Antibody Fv design against a Methylobacteriaceae histidine kinase

Target, a histidine kinase from Methylobacteriaceae (possibly a single domain): MTAHEIVDLNRARAALARQCHAITKRMGAIDLAPVSMAEDLTRILLAIEAVDRALVVAGHPYLPPELQAGT

Starting Fv, numbered sequentially along each chain: VH: QVQLQQSGPGLVKPSGTLSLTCAVSGASISSGYWWSWVRQSPGRGLEWIGGILPGVNTNYSPSLKSRVTMSVDQPKNQFSLHLTSVTAADTAVYYCARMGYNYGYWGQGTLVTVSS VL: DIQLTQSPSSLSVSVGDRVTITCRASQADDVIIAWYQQKPGKAPKLLLYAADELQSGVPSRFSGSGSGTDFTLTISSLQPEDFATYYCQHVFKDFFFGGGTKVEIK

Backbone model:
């Protein structure tokens, strides 16, 4: 994995986290979530898992902002 | 919270071996992070010594790699530095650190003096 | 192996001054630059990552820029707590530092 790929994957991971938050927030505000919304969340979570595994192998795991305290 | 606590002797005789250990709390050492040692001689800059990615890779600074060994003790959640054949030039504050893309957690630092 | 050349090695400045520190990498490919601040007797503190991203809790007067081989750290209006030594760092599977820039009170 190149340094540019590490930067790109970290940026993509942050974007996926924002999308995941947006979808889960919408789902929590409705009584019955549409299947299409559940499918979108599933695809985002699978993408997150793939990106996180690649970053772990490279030694640069994604760290959410709330866990960056004390750096 | 992730904390890195250093231990080891602060005085080493010339030609001896410098040995330091870093105990990690708040995270597993096997979580896919580079665990590094960095030193700083009095009045000088930071020098990366090397790092270990447990189970995957170990990288040492070219200037030190003939004398440096790093290891992981997974059950104790610790990693260690060994620097052989030390001289007065190896007198420095030594830091352990977990460094990566957007984080840097550092130990408290250990002054190691190489003297008779 | 990537070498990082920082300039200047020291600065004598006053509170309120704009401070610019440069870091030059020996190659353009595979370079990720971070910036650290270190005060005497303390471990370094991460300020910026990926050349221009502010770490959480770092004041907005700090900024970074650069691409290829040339990178800069800027302090827009120096504050009393900003007198320190600053290091650029290459971040990959090796973590080499620049030589440092000491920012001192004039």
């Amino acid at each position: 994995m190149t340094a540019h790929e590490i930067v790109d994957l970290n940026r993509a991971r942050a974007a996926l986290a924002r999308q995941c938050h947006a979808i889960t927030k919408r789902m929590g505000a409705i009584d019955l979530a549409p299947v299409s919304m559940a499918e979108d969340l599933t695809r985002i979570l699978l993408a997150i898992e793939a990106v996180d595994r690649a970053l772990v192998v490279a030694g640069h795991p994604y760290l959410p902002p709330e866990l960056q305290a004390g750096t | 919270q992730v904390q890195l606590q250093q231990s080891g002797p602060g005085l080493v005789k010339p030609s001896g071996t410098l040995s330091l250990t870093c105990a990690v709390s708040g995270a597993s050492i096997s979580s896919g992070y580079w665990w590094s040692w960095v030193r700083q001689s009095p009045g000088r800059g930071l020098e990366w010594i090397g790092g270990i990615l447990p189970g995957v890779n170990t990288n040492y600074s070219p200037s030190l790699k003939s004398r440096v060994t790093m290891s992981v003790d997974q059950p104790k959640n610790q990693f260690s530095l060994h620097l052989t054949s030390v001289t007065a030039a190896d007198t420095a504050v030594y830091y352990c650190a977990r460094m990566g893309y957007n984080y840097g957690y550092w130990g408290q630092g250990t002054l190691v003096t190489v003297s008779s | 192996d990537i070498q990082l050349t920082q300039s200047p090695s020291s600065l004598s400045v006053s509170v309120g001054d704009r401070v610019t520190i440069t870091c030059r990498a020996s190659q353009a490919d595979d370079v990720i630059i971070a910036w650290y601040q270190q005060k005497p007797g303390k471990a370094p503190k991460l300020l910026l990552y990926a050349a221009d991203e502010l770490q959480s809790g770092v004041p907005s007067r700090f900024s970074g820029s650069g691409s290829g081989t040339d990178f800069t750290l800027t302090i827009s209006s120096l504050q009393p707590e900003d007198f320190a030594t600053y290091y650029c760092q290459h971040v990959f599977k090796d973590f080499f530092f620049g030589g440092g820039t000491k920012v001192e009170i004039k």

All structures and binding effects here come from computation, not measurement.

Trial 1. Q: Are heavy G32R, heavy Y33G and light Q55A together favourable or unfavourable for binding? A: Unfavourable, by prediction. Heavy R32 reaches target L63, P64 and L67, but heavy 33 loses its ring against target P61, and light 55 its hydrogen bond to target T71. The pose shifts, and heavy Y101 loses its backbone hydrogen bond to target H60. These losses seem to outweigh the gains, and the starting design remains the current lead.

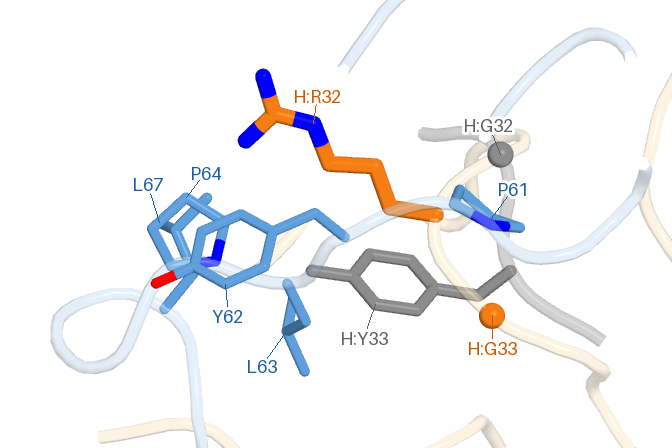
Heavy G32R and Y33G near target P61, L63, P64 and L67, with the old binder laid onto the new pose (old side chains gray, new orange, target blue). In every panel, a dashed line is a polar contact in that particular model; the discussion ignores those that don't recur across predictions.

Trial 2. Q: Do heavy W34M, G100Y and Y101N weaken or strengthen the binder's grip? A: They greatly weaken the predicted grip. In the current lead, heavy W34 lies against target G59 and heavy Y101 against target V7 and N10. Losing those rings or crowding heavy 100 could be responsible, but no reliable pose emerges.

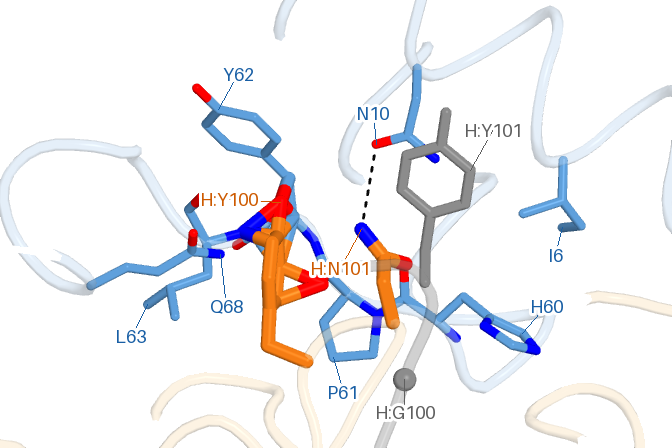
Heavy Y101N and G100Y near target I6, N10 and H60.

Trial 3. Q: Do heavy R98Y and Y105H, with light I32T and F92L, improve complementarity? A: No, predicted binding worsens sharply, and the binder's placement becomes uncertain. Light I32 and F92 cover target A3 and I6, a nonpolar patch that smaller side chains may fill poorly. The heavy swaps, one replacing the ring against target G70 and T71, may also contribute.

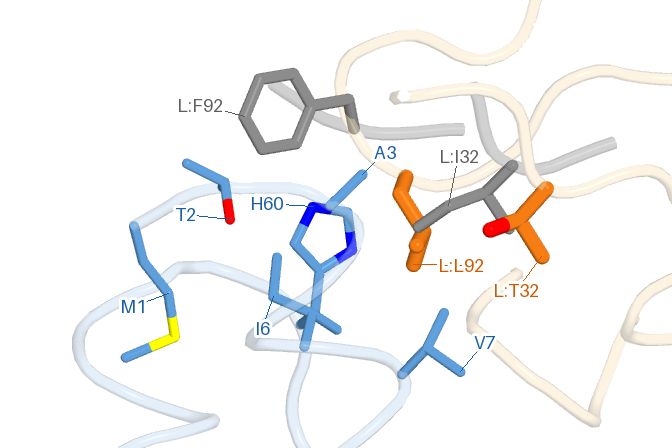
Light F92L and I32T near target M1, A3, I6 and V7.

Trial 4. Q: State whether heavy S31W with light I32G is favourable or unfavourable. A: Strongly unfavourable in the model, with no dependable pose. Glycine removes the branched light-chain contact with target A3, I6 and V7, a likely cost. Bulky tryptophan may also fit badly where heavy S31 only grazes target V56 and P61.

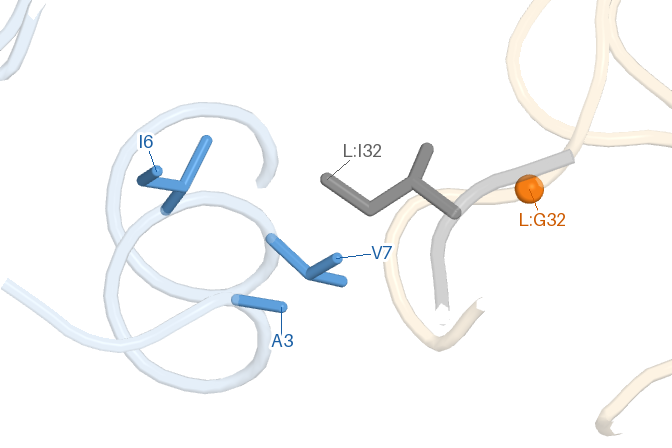
Light I32G beside target A3, I6 and V7.

Trial 5. Q: Do heavy Y103R and G104A, with light D30T and F95V, loosen or tighten the grip? A: They are predicted to loosen it. Heavy R103 gains a salt bridge to target E66, but light 30 loses its hydrogen bond to target A3 and light 95 its contact with target H60. Heavy Y101 and Y105 also lose hydrogen bonds. The new charge pair apparently cannot compensate.

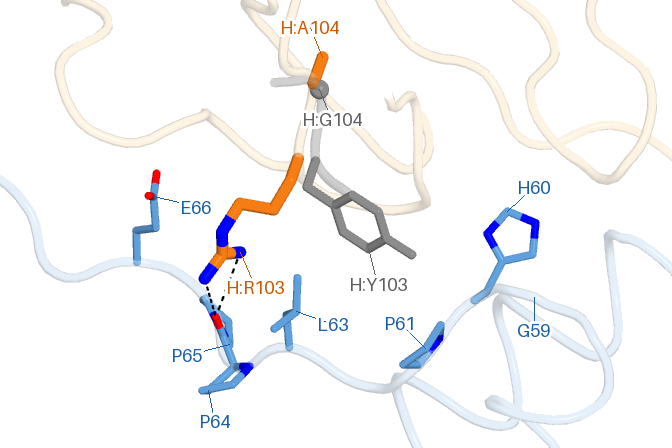
Heavy Y103R and G104A near target L63, P64 and E66.

Trial 6. Q: Do heavy S31D, heavy Y105F and light V91L improve the fit? A: No, computed binding is about unchanged, and the swaps are dropped. Lacking the hydroxyl, heavy F105 gives up the hydrogen bond to the target L67 backbone and rests against target L63, Q68 and T71, suggesting that bond is dispensable. The other two positions stay peripheral.

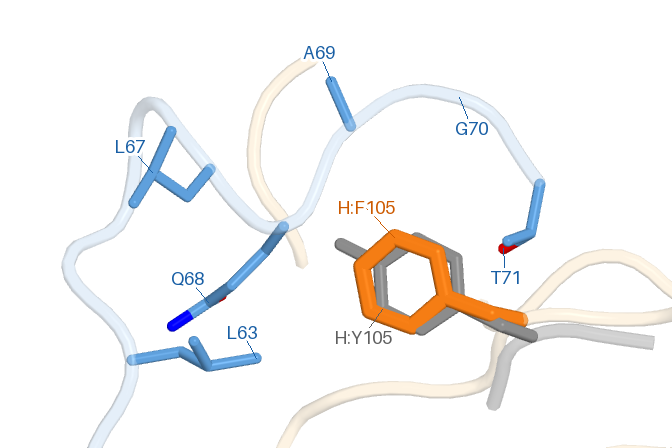
Heavy Y105F near target L63, L67, Q68 and T71.

Trial 7. Q: Are heavy G100S, heavy Y101R and light D30N favourable or unfavourable? A: Very unfavourable by prediction, leaving the pose unresolved. Flexible, charged arginine may be a poor substitute for the heavy Y101 ring against target V7 and N10. Light D30, which hydrogen-bonds to the target A3 backbone, and heavy G100 also change, so the cause is not isolated.

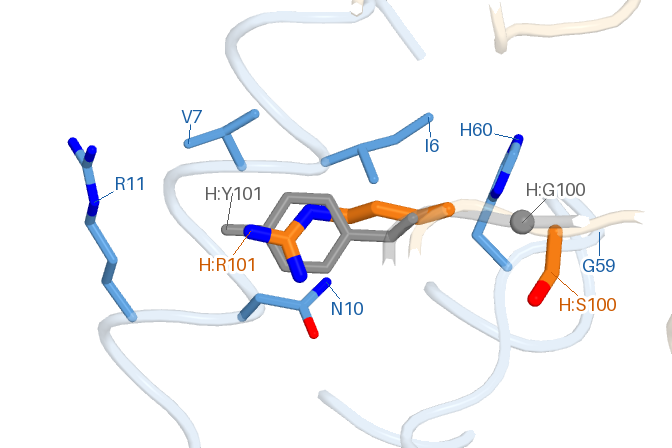
Heavy Y101R and G100S near target V7, N10 and H60.

Trial 8. Q: Do heavy V56M and light V91Y weaken or strengthen the grip? A: Neither; the modelled grip is essentially unchanged. Before and after, heavy 56 only skims target V57 and light 91 only skims target H60, so the extra bulk seems to find little to hold. Neither swap is kept.

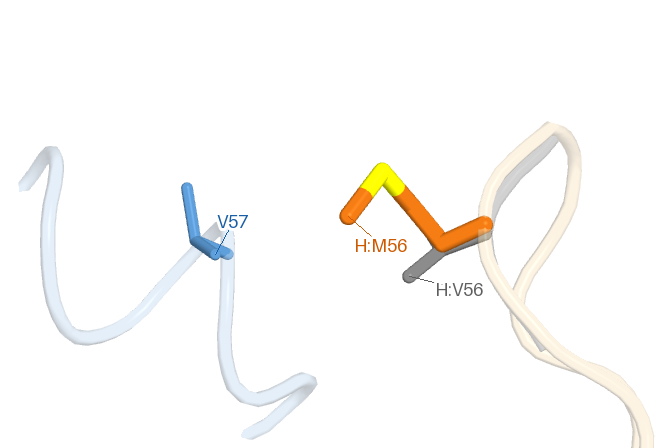
Heavy V56M beside target V57.

Trial 9. Q: Do heavy Y33F, light Q55L and light F92Y improve complementarity? A: Yes, predicted binding improves, and all three enter the current lead. Heavy F33 keeps target P61 and adds the nonpolar L63. Light L55 trades a hydrogen bond to target T71 for packing against Q68 and A69. Light Y92 still covers target T2, A3 and I6 and now hydrogen-bonds to the M1 backbone, presumably through its hydroxyl. Any of these may contribute.

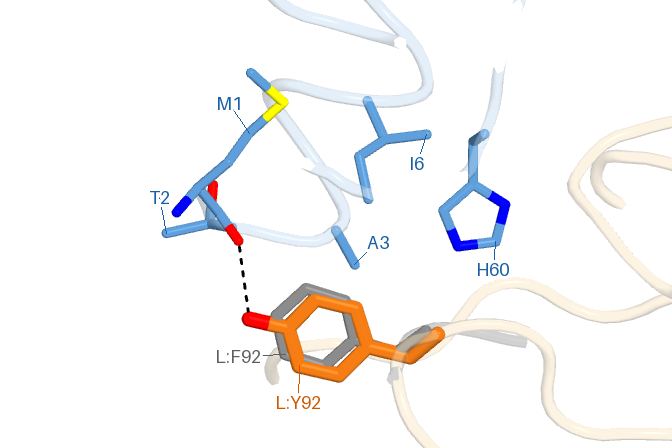
Light F92Y near target M1, T2, A3, I6 and H60.

Trial 10. Q: State whether heavy G32D with light D30W and I32F is favourable or unfavourable. A: Strongly unfavourable as computed, with no trustworthy pose. Large rings may overcrowd the start of the target helix, where light D30 bonds to the A3 backbone and light I32 meets A3, I6 and V7. Heavy D32 also adds charge close to the target.

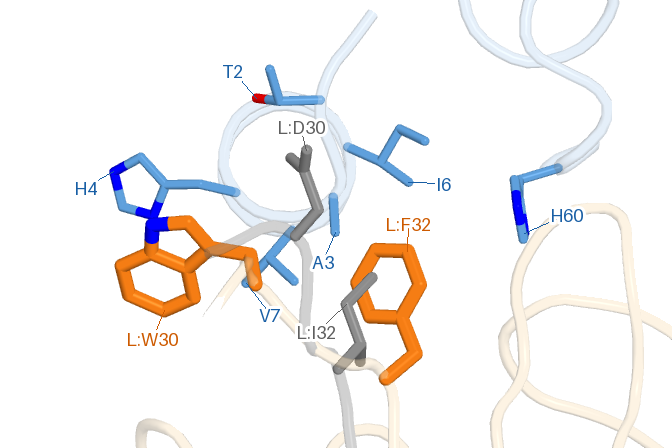
Light I32F and D30W near target T2, A3, I6 and V7.

Trial 11. Q: Do heavy Y103P, heavy Y105L and light F95Y loosen or tighten the grip? A: They loosen it greatly in the model, and the new contacts are uncertain. Heavy Y103 contacts target H60 and L63 and hydrogen-bonds to the P61 backbone. Proline removes that side chain and may bend the loop, though the other swaps cloud the attribution.

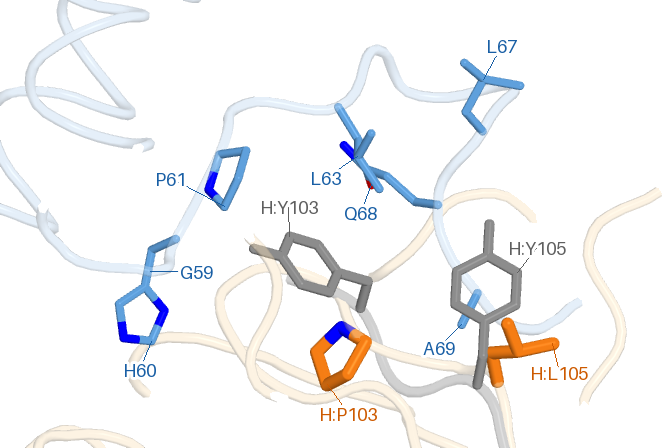
Heavy Y103P and Y105L, laid onto the earlier design's pose, near target P61, L63 and L67.

Trial 12. Q: Do heavy L53N and G104S improve the fit? A: Yes, computed binding improves, and both join the current lead. Heavy 53 gives up most of its contact with target G59, while heavy S104 just brushes target Q68, where glycine has no lasting contact. These contacts do not explain the gain.

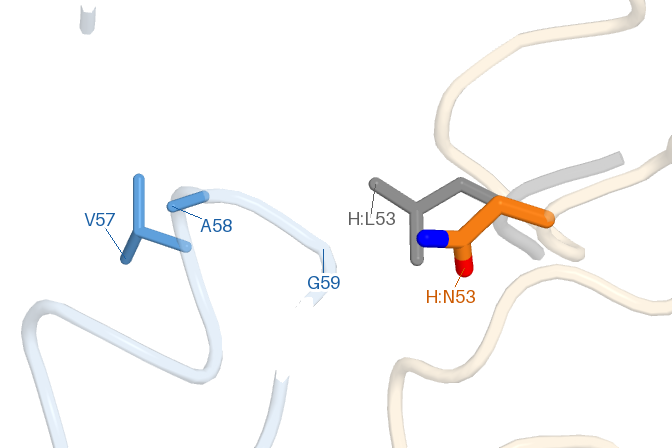
Heavy L53N near target V57, A58 and G59.

Trial 13. Q: Are heavy S31R, V56D and Y105L, with light V31L, favourable or unfavourable? A: Favourable by prediction, and all four carry forward. Heavy L105 lets go of target L67 but stays against G70. Nearby, heavy S104 gains a backbone-to-backbone hydrogen bond with target G70, and heavy Y103 settles against target P61. The smaller leucine may let the loop sit closer, although the other swaps, which make little or no contact, could also matter.

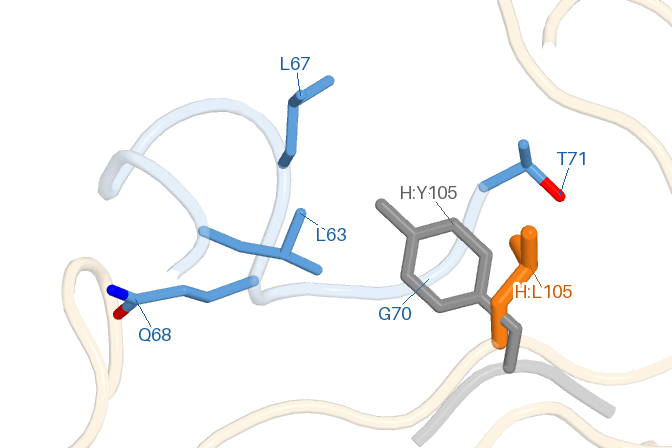
Heavy Y105L near target L67, Q68 and G70.

Trial 14. Q: Do heavy G32S, Y103H and S104Y, with light L31K, weaken or strengthen the grip? A: They are predicted to weaken it greatly. The shorter heavy H103 loses both packing and hydrogen bonding to target P61. Heavy Y104 reaches target A69 as light L55 loses it, and heavy S32 meets target V56. The loss at target P61 probably contributes but may not explain so large a drop.

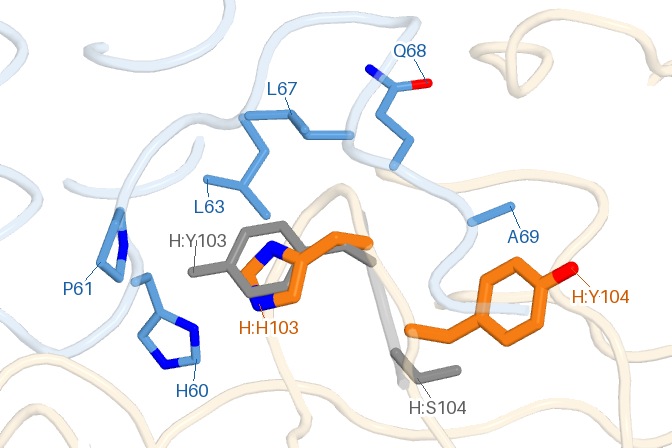
Heavy Y103H and S104Y near target P61, L63, Q68 and A69.

Trial 15. Q: Do heavy R31P, G32S, N102K and Y103F improve complementarity? A: No, modelled binding worsens, although heavy S32 and K102 press closer to target V56 and Q68, respectively. Heavy F103 keeps the ring contacts but cannot make tyrosine's hydrogen bond to the target P61 backbone. That suggests the hydroxyl matters, without isolating it.

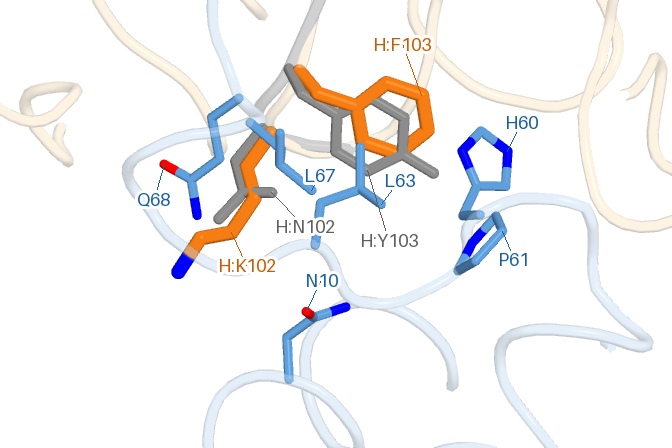
Heavy Y103F and N102K near target P61, L63 and Q68.

Trial 16. Q: State whether heavy L105Y with light I32T and Y92R is favourable or unfavourable. A: Unfavourable as computed. Light T32 loses target I6 and V7, and light R92 keeps its hydrogen bonds but no longer covers target T2, A3 and I6. Heavy Y105 regains target L67 while heavy S104 loses its bond to target G70. Uncovering the nonpolar helix face is a likely cost.

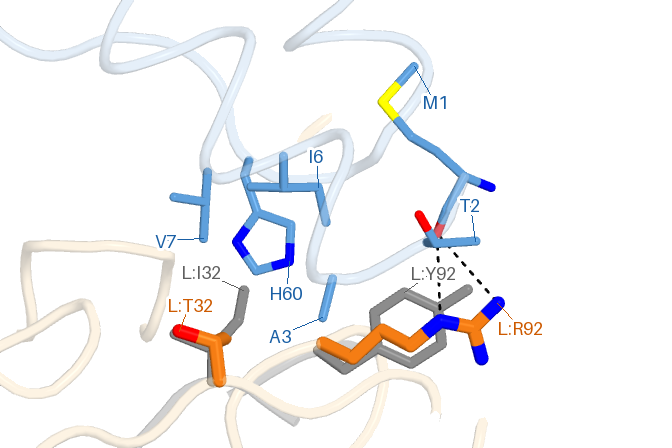
Light Y92R and I32T near target M1, A3, I6 and V7.

Trial 17. Q: Do heavy R31V, F33D, Y101Q and N102Y loosen or tighten the grip? A: They loosen the predicted grip severely, and no credible pose results. The swaps remove the heavy F33 ring from target P61 and L63, and the heavy Y101 ring from target I6, V7, N10 and H60. Polar replacements probably suit these largely nonpolar surfaces poorly.

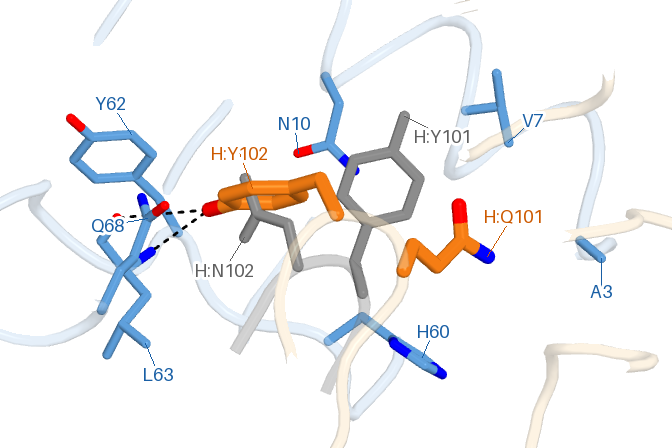
Heavy Y101Q and N102Y near target V7, N10, H60 and Q68.

The best design overall combines the swaps of trials 9, 12 and 13 and is predicted to bind far better than the start: VH: QVQLQQSGPGLVKPSGTLSLTCAVSGASISRGFWWSWVRQSPGRGLEWIGGINPGDNTNYSPSLKSRVTMSVDQPKNQFSLHLTSVTAADTAVYYCARMGYNYSLWGQGTLVTVSS VL: DIQLTQSPSSLSVSVGDRVTITCRASQADDLIIAWYQQKPGKAPKLLLYAADELLSGVPSRFSGSGSGTDFTLTISSLQPEDFATYYCQHVYKDFFFGGGTKVEIK

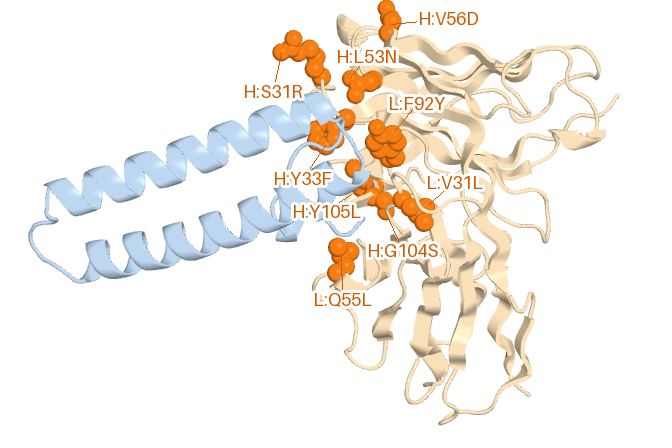
The final complex, with the target pale blue, the binder pale orange and side chains that differ from the start as orange spheres.

Along the target's first helix, the predictions favour a branched nonpolar side chain, light I32, against A3, I6 and V7, flanked by the rings of light Y92 and heavy Y101, with light D30 hydrogen-bonding to the backbone. Around the target loop from G59 to L63 they favour aromatics: heavy F33, W34, Y101 and Y103, and light F95. Tyrosine appears to suit heavy 103 because it offers both a ring and a hydrogen bond to target P61. At the target's tail, Q68 to G70, they favour leucines at light 55 and heavy 105, with heavy S104 pairing backbone to backbone.

Because swaps come in groups, these preferences are inferences. Still, every trial replacing heavy G32, Y101 or Y103, or light D30, I32 or F95, lowers predicted binding. The predictions argue against shrinking or enlarging light I32, and against trading the central rings for polar or charged side chains, even when a salt bridge is on offer.